The surface this nanobody covers is mostly helical, a patch of oily side chains mixed with polar and charged ones. It belongs to a Pcc1-like subunit of the KEOPS complex from a Candidatus Bathyarchaeota archaeon. All structures and outcomes described here come from computational prediction, and none has been tested in the lab.

The target sequence, possibly one domain of the protein: MSTKELRKITVEIPFKNEDTALIIYKSILPEITNKKSRRNQVKAKIKNNKIILAFYSRKTTMIRALCNSYIRWILSIVKVLEVLSQ

The starting nanobody: EVQLVESGGGLVQAGGSLRLSCAASGSISGTFIMGWYRQAPGKQRVVVASIFGSDVTAYSNSVKGRFTISRDNAKNTVYLQMNSLKPEDTAVYYCWLMDLSSNDYWGQGTQVTVSS

Residues are numbered sequentially along each chain, without an antibody numbering scheme. One helical stretch of the target presents I23, K26, S27, P30 and E31, while another presents S69, R72, W73, S76, I77, V80, L81, V83 and L84. The nanobody meets them with all three CDR loops and part of its framework. Each variant is built on and compared with the parent, meaning the best design so far.

## Variant 1: G53D and D99S

Together, G53D in CDR2 and D99S in CDR3 are expected to reduce affinity sharply. In the parent, the binder's G53 only grazes the target's K26, and D99 grazes W73. The variant has no reliable bound arrangement to inspect. Glycine allows backbone shapes that aspartate finds harder to adopt, so CDR2 may be strained, but either edit could be responsible.

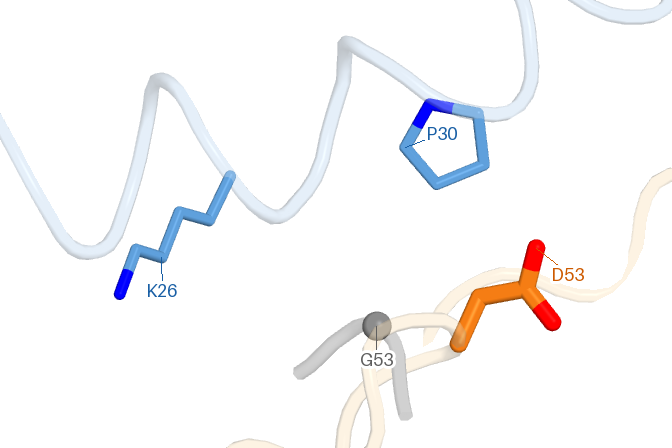
G53D near the target's K26 and P30, with the old side chain in gray, the new one in orange and target residues in blue. Here and below, any dashes link polar atoms that lie close in one sampled model; only those that persist from model to model count as bonds in the text.

## Variant 2: S50E

With S50E in CDR2, predicted affinity is far lower. The parent's small serine sits at the edge of contact with the target's V80 and L84, and with glutamate the complex can no longer be modelled with confidence. A plausible reason is that a larger polar side chain fits poorly beside these hydrophobic residues, which offer its charge no partner.

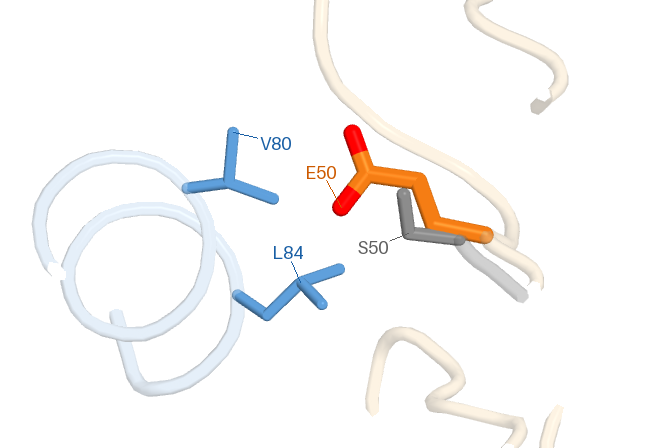
S50E beside the target's V80 and L84.

## Variant 3: I33T and S50N

Pairing I33T in CDR1 with S50N is predicted to diminish binding severely. The binder's I33 rests against the target's W73, and S50 lies near V80 and L84. No dependable pose emerges for the variant. Threonine offers less hydrophobic surface, and asparagine again puts a larger polar group at position 50, so either could be the cause.

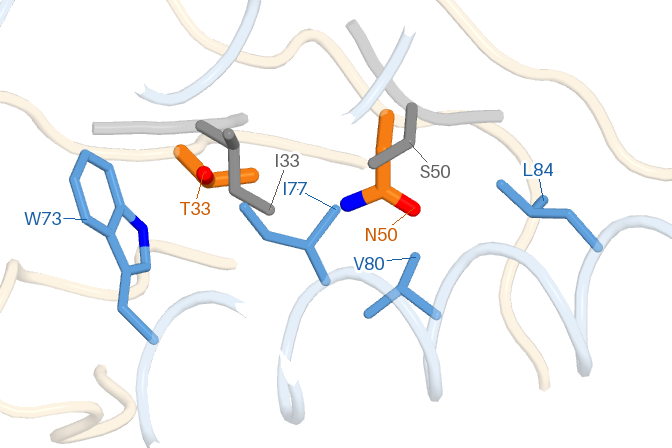
I33T and S50N with the target's W73, I77, V80 and L84.

## Variant 4: M98L and S102G

The CDR3 edits M98L and S102G leave predicted affinity about the same. Leucine lies against the target's W73 and S76 just as methionine does, suggesting that either hydrophobic side chain can serve. Glycine gives up the serine's faint contact with R72, W73 and S76. Neither edit is kept.

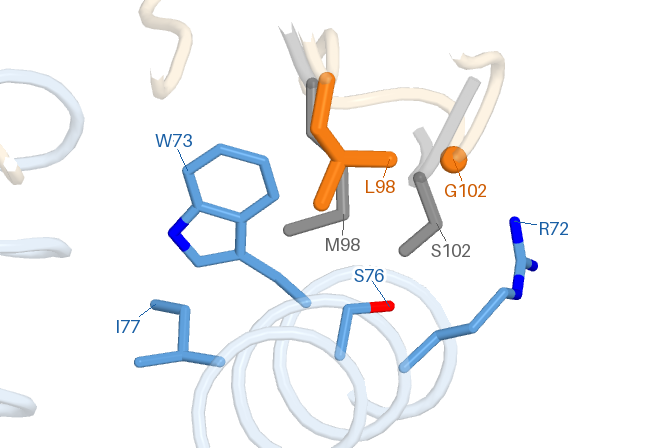
M98L and S102G with the target's R72, W73, S76 and I77.

## Variant 5: L100R

L100R in CDR3 is expected to enhance affinity greatly. Leucine leans on the target's E31 and W73 but cannot answer the glutamate's charge. Arginine stays against W73, forms a salt bridge with E31, and hydrogen bonds to the side chain and backbone of S69. Nearby, the binder's T31 trades its backbone hydrogen bond to E31 for one from its side chain.

Arginine seems well matched to this spot, with a long stem to lie along the aromatic ring and a charged tip for the polar groups. This variant becomes the parent.

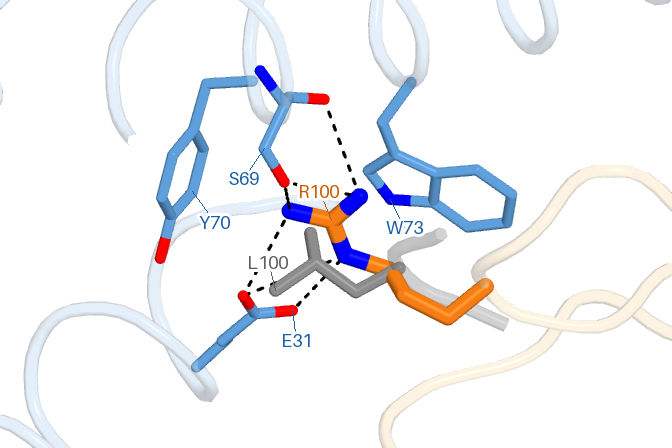
L100R among the target's E31, S69, Y70 and W73.

## Variant 6: A58I

Predicted affinity is lower with A58I in CDR2. Alanine only brushes the target's L81 and L84, whereas isoleucine presses against I23 and L84. Its neighbors change too: the binder's F52 leaves I23 and picks up L84, and I33 loses I77. The branched side chain may be displacing good contacts as it makes its own.

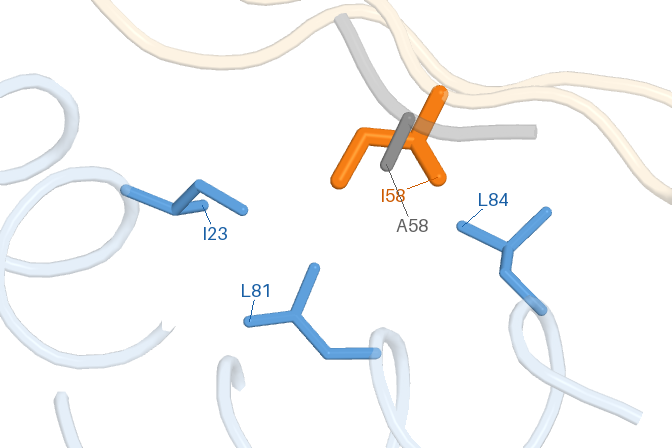
A58I with the target's I23, L81 and L84.

## Variant 7: D99A and S101Y

Combining D99A and S101Y in CDR3 is predicted to diminish binding. Position 99 stays marginal to the target's W73, and the new tyrosine only skims E31 and S69, where serine had no lasting contact.

The binder's R100 now rests against S69 and Y70 but loses its hydrogen bond to the S69 backbone. S102 also loses a hydrogen bond to S76, and F52 leaves I23. The loop may have shifted unfavorably, though the effects of the two edits cannot be separated.

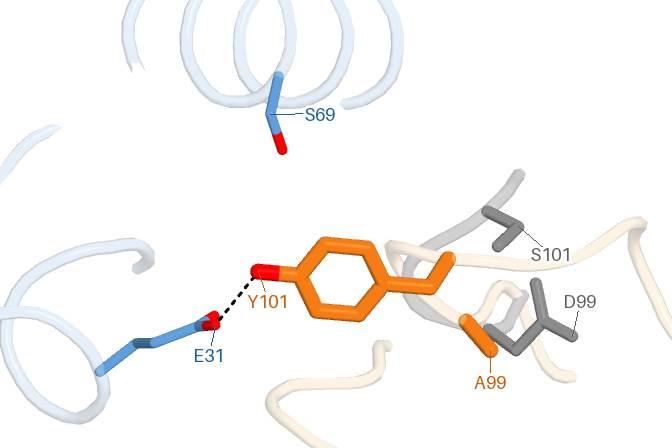
D99A and S101Y, shown with the target's E31 and S69.

## Variant 8: S54R

S54R in CDR2 makes little difference to predicted affinity. Serine has no persistent contact with the target, and the longer arginine just reaches P30, while the binder's F52 loses I23. The new charge finds no partner, and the parent stays as it is.

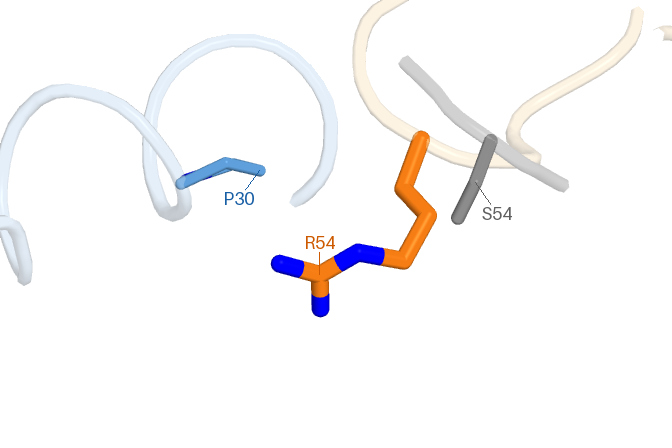
S54R near the target's P30.

## Variant 9: S102F

Predicted binding is essentially unchanged by S102F in CDR3. The serine's hydrogen bond to the target's S76 gives way to a ring lying against R72 and W73. The binder's I33 gains S76, but F52 loses S27 and M98 loses W73. Gains and losses appear to cancel, and the edit is not adopted here.

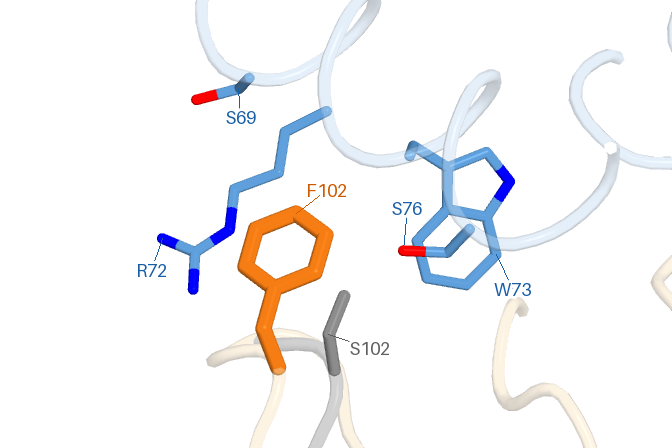
S102F with the target's S69, R72, W73 and S76.

## Variant 10: R100K

R100K is expected to reduce affinity. Lysine preserves the salt bridge with the target's E31 and the contact with W73, but lacks the hydrogen bonds to S69. Positive charge therefore seems to be only part of what this position needs. Arginine's broad, flat tip can engage several partners at once more easily than lysine's amine can.

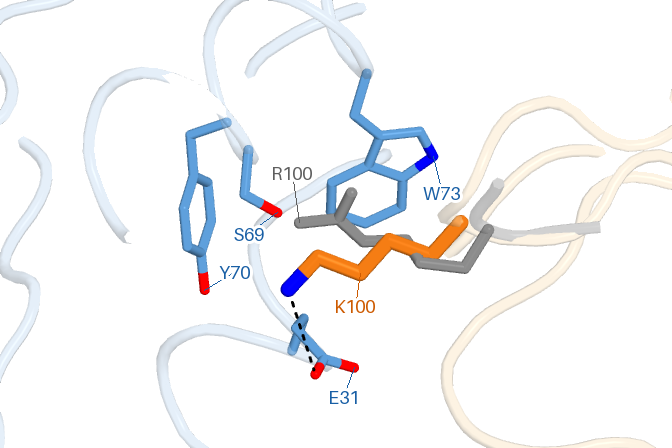
R100K among the target's E31, S69, Y70 and W73.

## Variant 11: I33R

Predicted affinity is much lower after I33R. The parent's isoleucine nestles against the target's W73 and I77, and with arginine there is no trustworthy model of the complex. Burying a long, charged side chain there is probably costly. The earlier variant containing I33T is also consistent with a need for a hydrophobic residue.

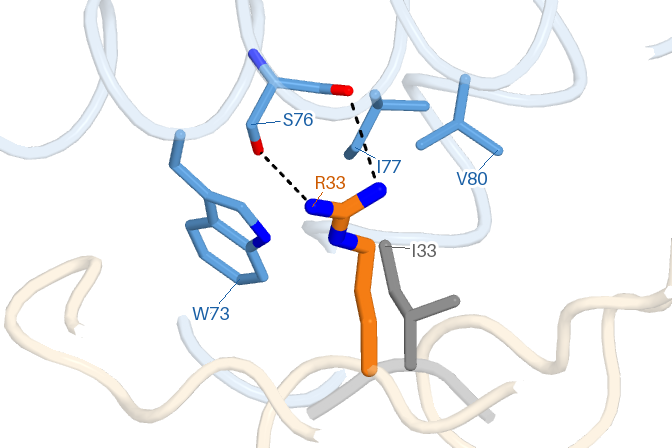
I33R with the target's W73, S76, I77 and V80.

## Variant 12: T31H

T31H in CDR1 is predicted to diminish binding. The binder's threonine both touches and hydrogen bonds to the target's E31. Histidine keeps the contact without the bond, and F52 loses S27. The ring may be poorly placed to stand in for the small hydroxyl group.

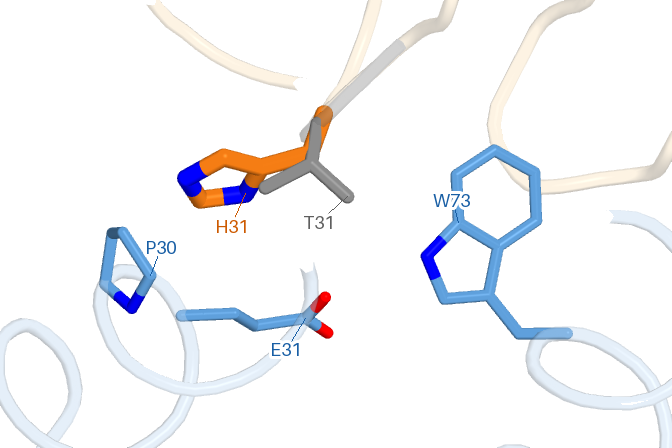
T31H with the target's P30, E31 and W73.

## Variant 13: A58D

With A58D, predicted affinity holds roughly level, and the parent is retained. Aspartate makes fuller contact with the target's L81 and L84 than alanine does. The contacts do not explain why a charge is tolerated beside leucines. Unlike isoleucine, though, it neither reaches I23 nor disturbs F52.

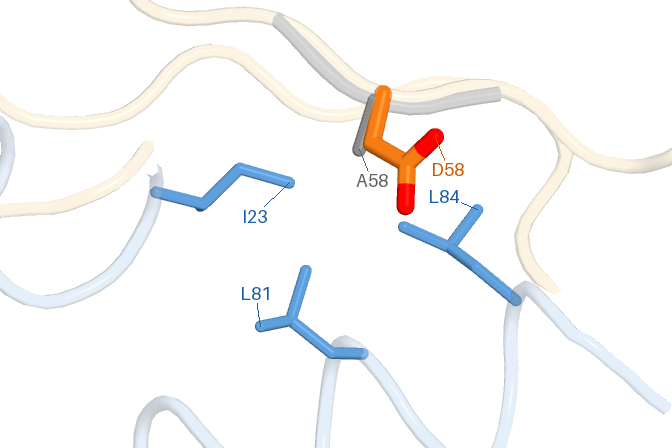
A58D with the target's I23, L81 and L84.

## Variant 14: Y59W

Y59W in CDR2 is expected to reduce affinity. Tyrosine and tryptophan alike make only glancing contact with the target's L84, so the larger ring adds little to the interface. The binder's F52 loses S27, but that also happens with the neutral S102F, leaving the decline largely unexplained.

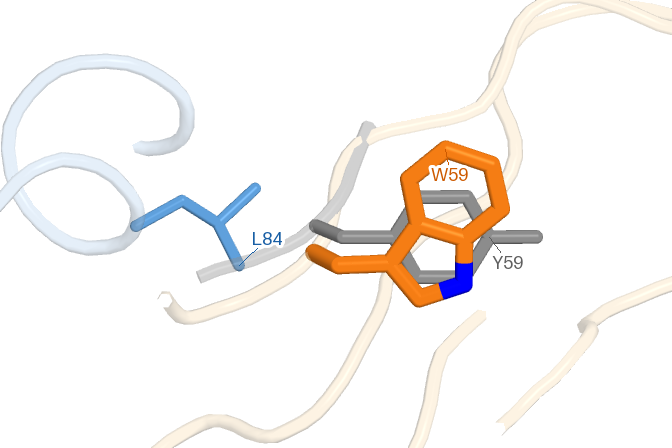
Y59W near the target's L84.

## Variant 15: F32L and S54R

F32L in CDR1 together with S54R is predicted to boost binding. Where phenylalanine only grazes the target's W73, L32 settles against it and hydrogen bonds to it through the binder's backbone. R54 rests on P30, which serine did not steadily reach.

Elsewhere, the binder's I33 gains S76, V47 gains V80, and V56 moves from I23 to S27. T31 loses its hydrogen bond to E31, and F52 loses S27. Since S54R alone was neutral on the same parent, F32L probably drives the gain, by itself or in concert with R54. The smaller side chain may let CDR1 sit closer. Both edits enter the new parent.

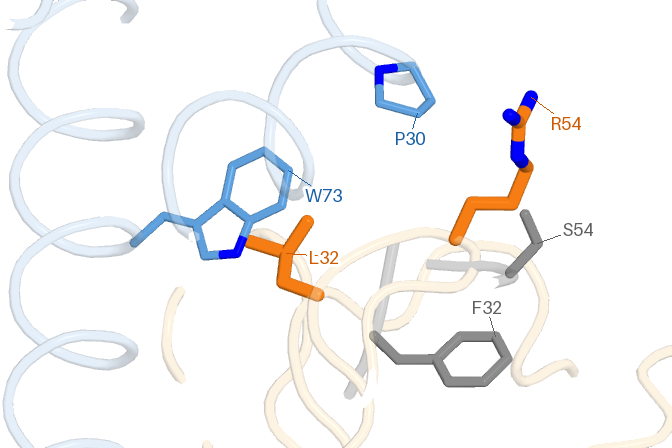
F32L and S54R with the target's W73 and P30.

## Variant 16: S102F

On the updated parent, S102F is expected to enhance affinity. Here the serine has only a faint contact with the target's R72 and no hydrogen bond to S76 to give up. Phenylalanine spreads across S69, R72 and W73, and the binder's framework residue S60 gains contact with L84. With less to lose, the same edit seems to become a net gain, and it is carried forward.

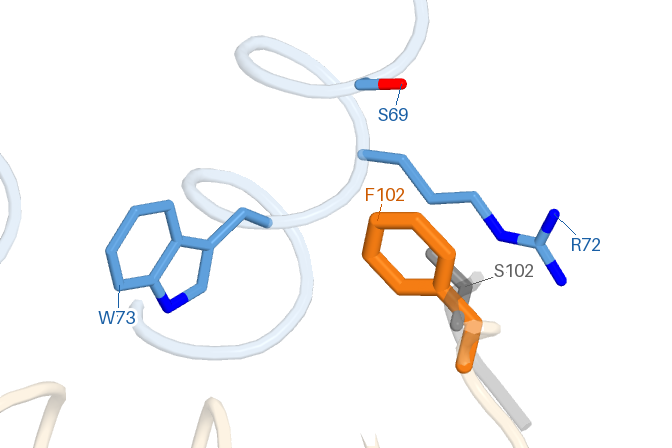
S102F against the target's S69, R72 and W73.

## Variant 17: A58V and F102E

Predicted affinity is lower with A58V and F102E together. Valine reaches the target's I23 and L84, as isoleucine did, replacing alanine's light touch on L81 and L84. Glutamate forms a salt bridge with R72 but abandons the ring's contacts with S69 and W73. In the binder's framework, V46 loses V83 and S60 loses L84. Either edit could be responsible, and the salt bridge does not rescue the pair.

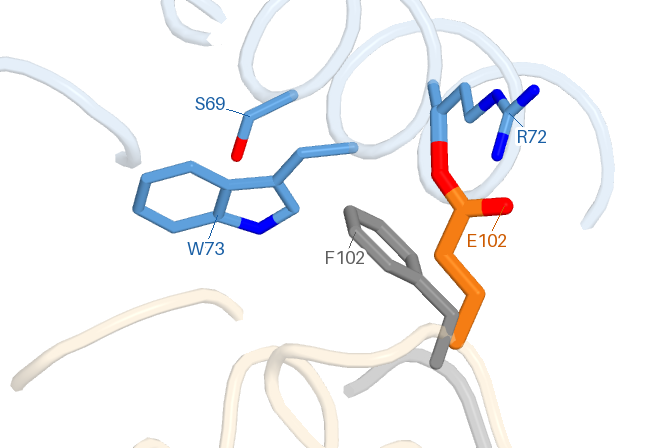
F102E with the target's S69, R72 and W73.

## What this target wants

The best design is variant 16, carrying F32L, S54R, L100R and S102F. Its interface is modelled confidently, and its predicted affinity is far higher than that of the start.

The final nanobody: EVQLVESGGGLVQAGGSLRLSCAASGSISGTLIMGWYRQAPGKQRVVVASIFGRDVTAYSNSVKGRFTISRDNAKNTVYLQMNSLKPEDTAVYYCWLMDRSFNDYWGQGTQVTVSS

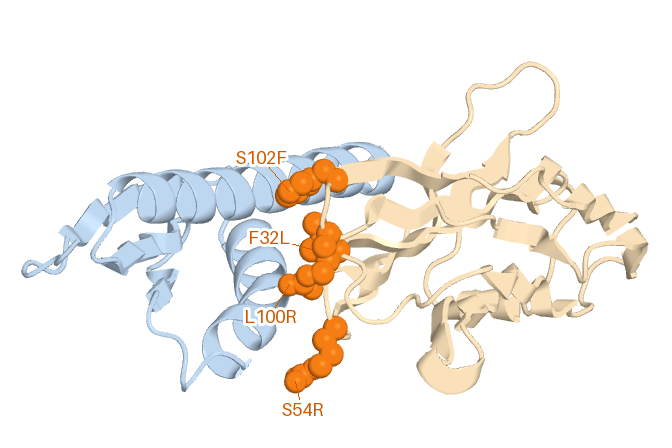
The whole final complex, with the target in pale blue, the binder in pale orange and side chains that differ from the start as orange spheres.

The predictions favor hydrophobic cover along the target's helices. The binder's I33 meets S76 and I77, M98 meets S76, and F52 spans I23, I77, V80 and L81. V46, V47 and W96 cover the region from V80 to L84. Of these, only 33 and 98 were varied, and leucine appears acceptable at 98.

Around the target's W73, the predictions favor leucine at binder position 32, tested alongside R54, and phenylalanine at 102 once that pair is present. Position 100 prefers arginine to lysine or leucine. Its salt bridge to E31 persists in the final model, although the S69 hydrogen bonds do not, and the target's positively charged K35 lies close by.

The predictions argue against polar or charged replacements for I33, larger polar residues at 50, branched hydrophobic residues at 58, histidine at 31 and tryptophan at 59. On this surface, a new contact seems worthwhile only when it outweighs what the neighboring residues give up.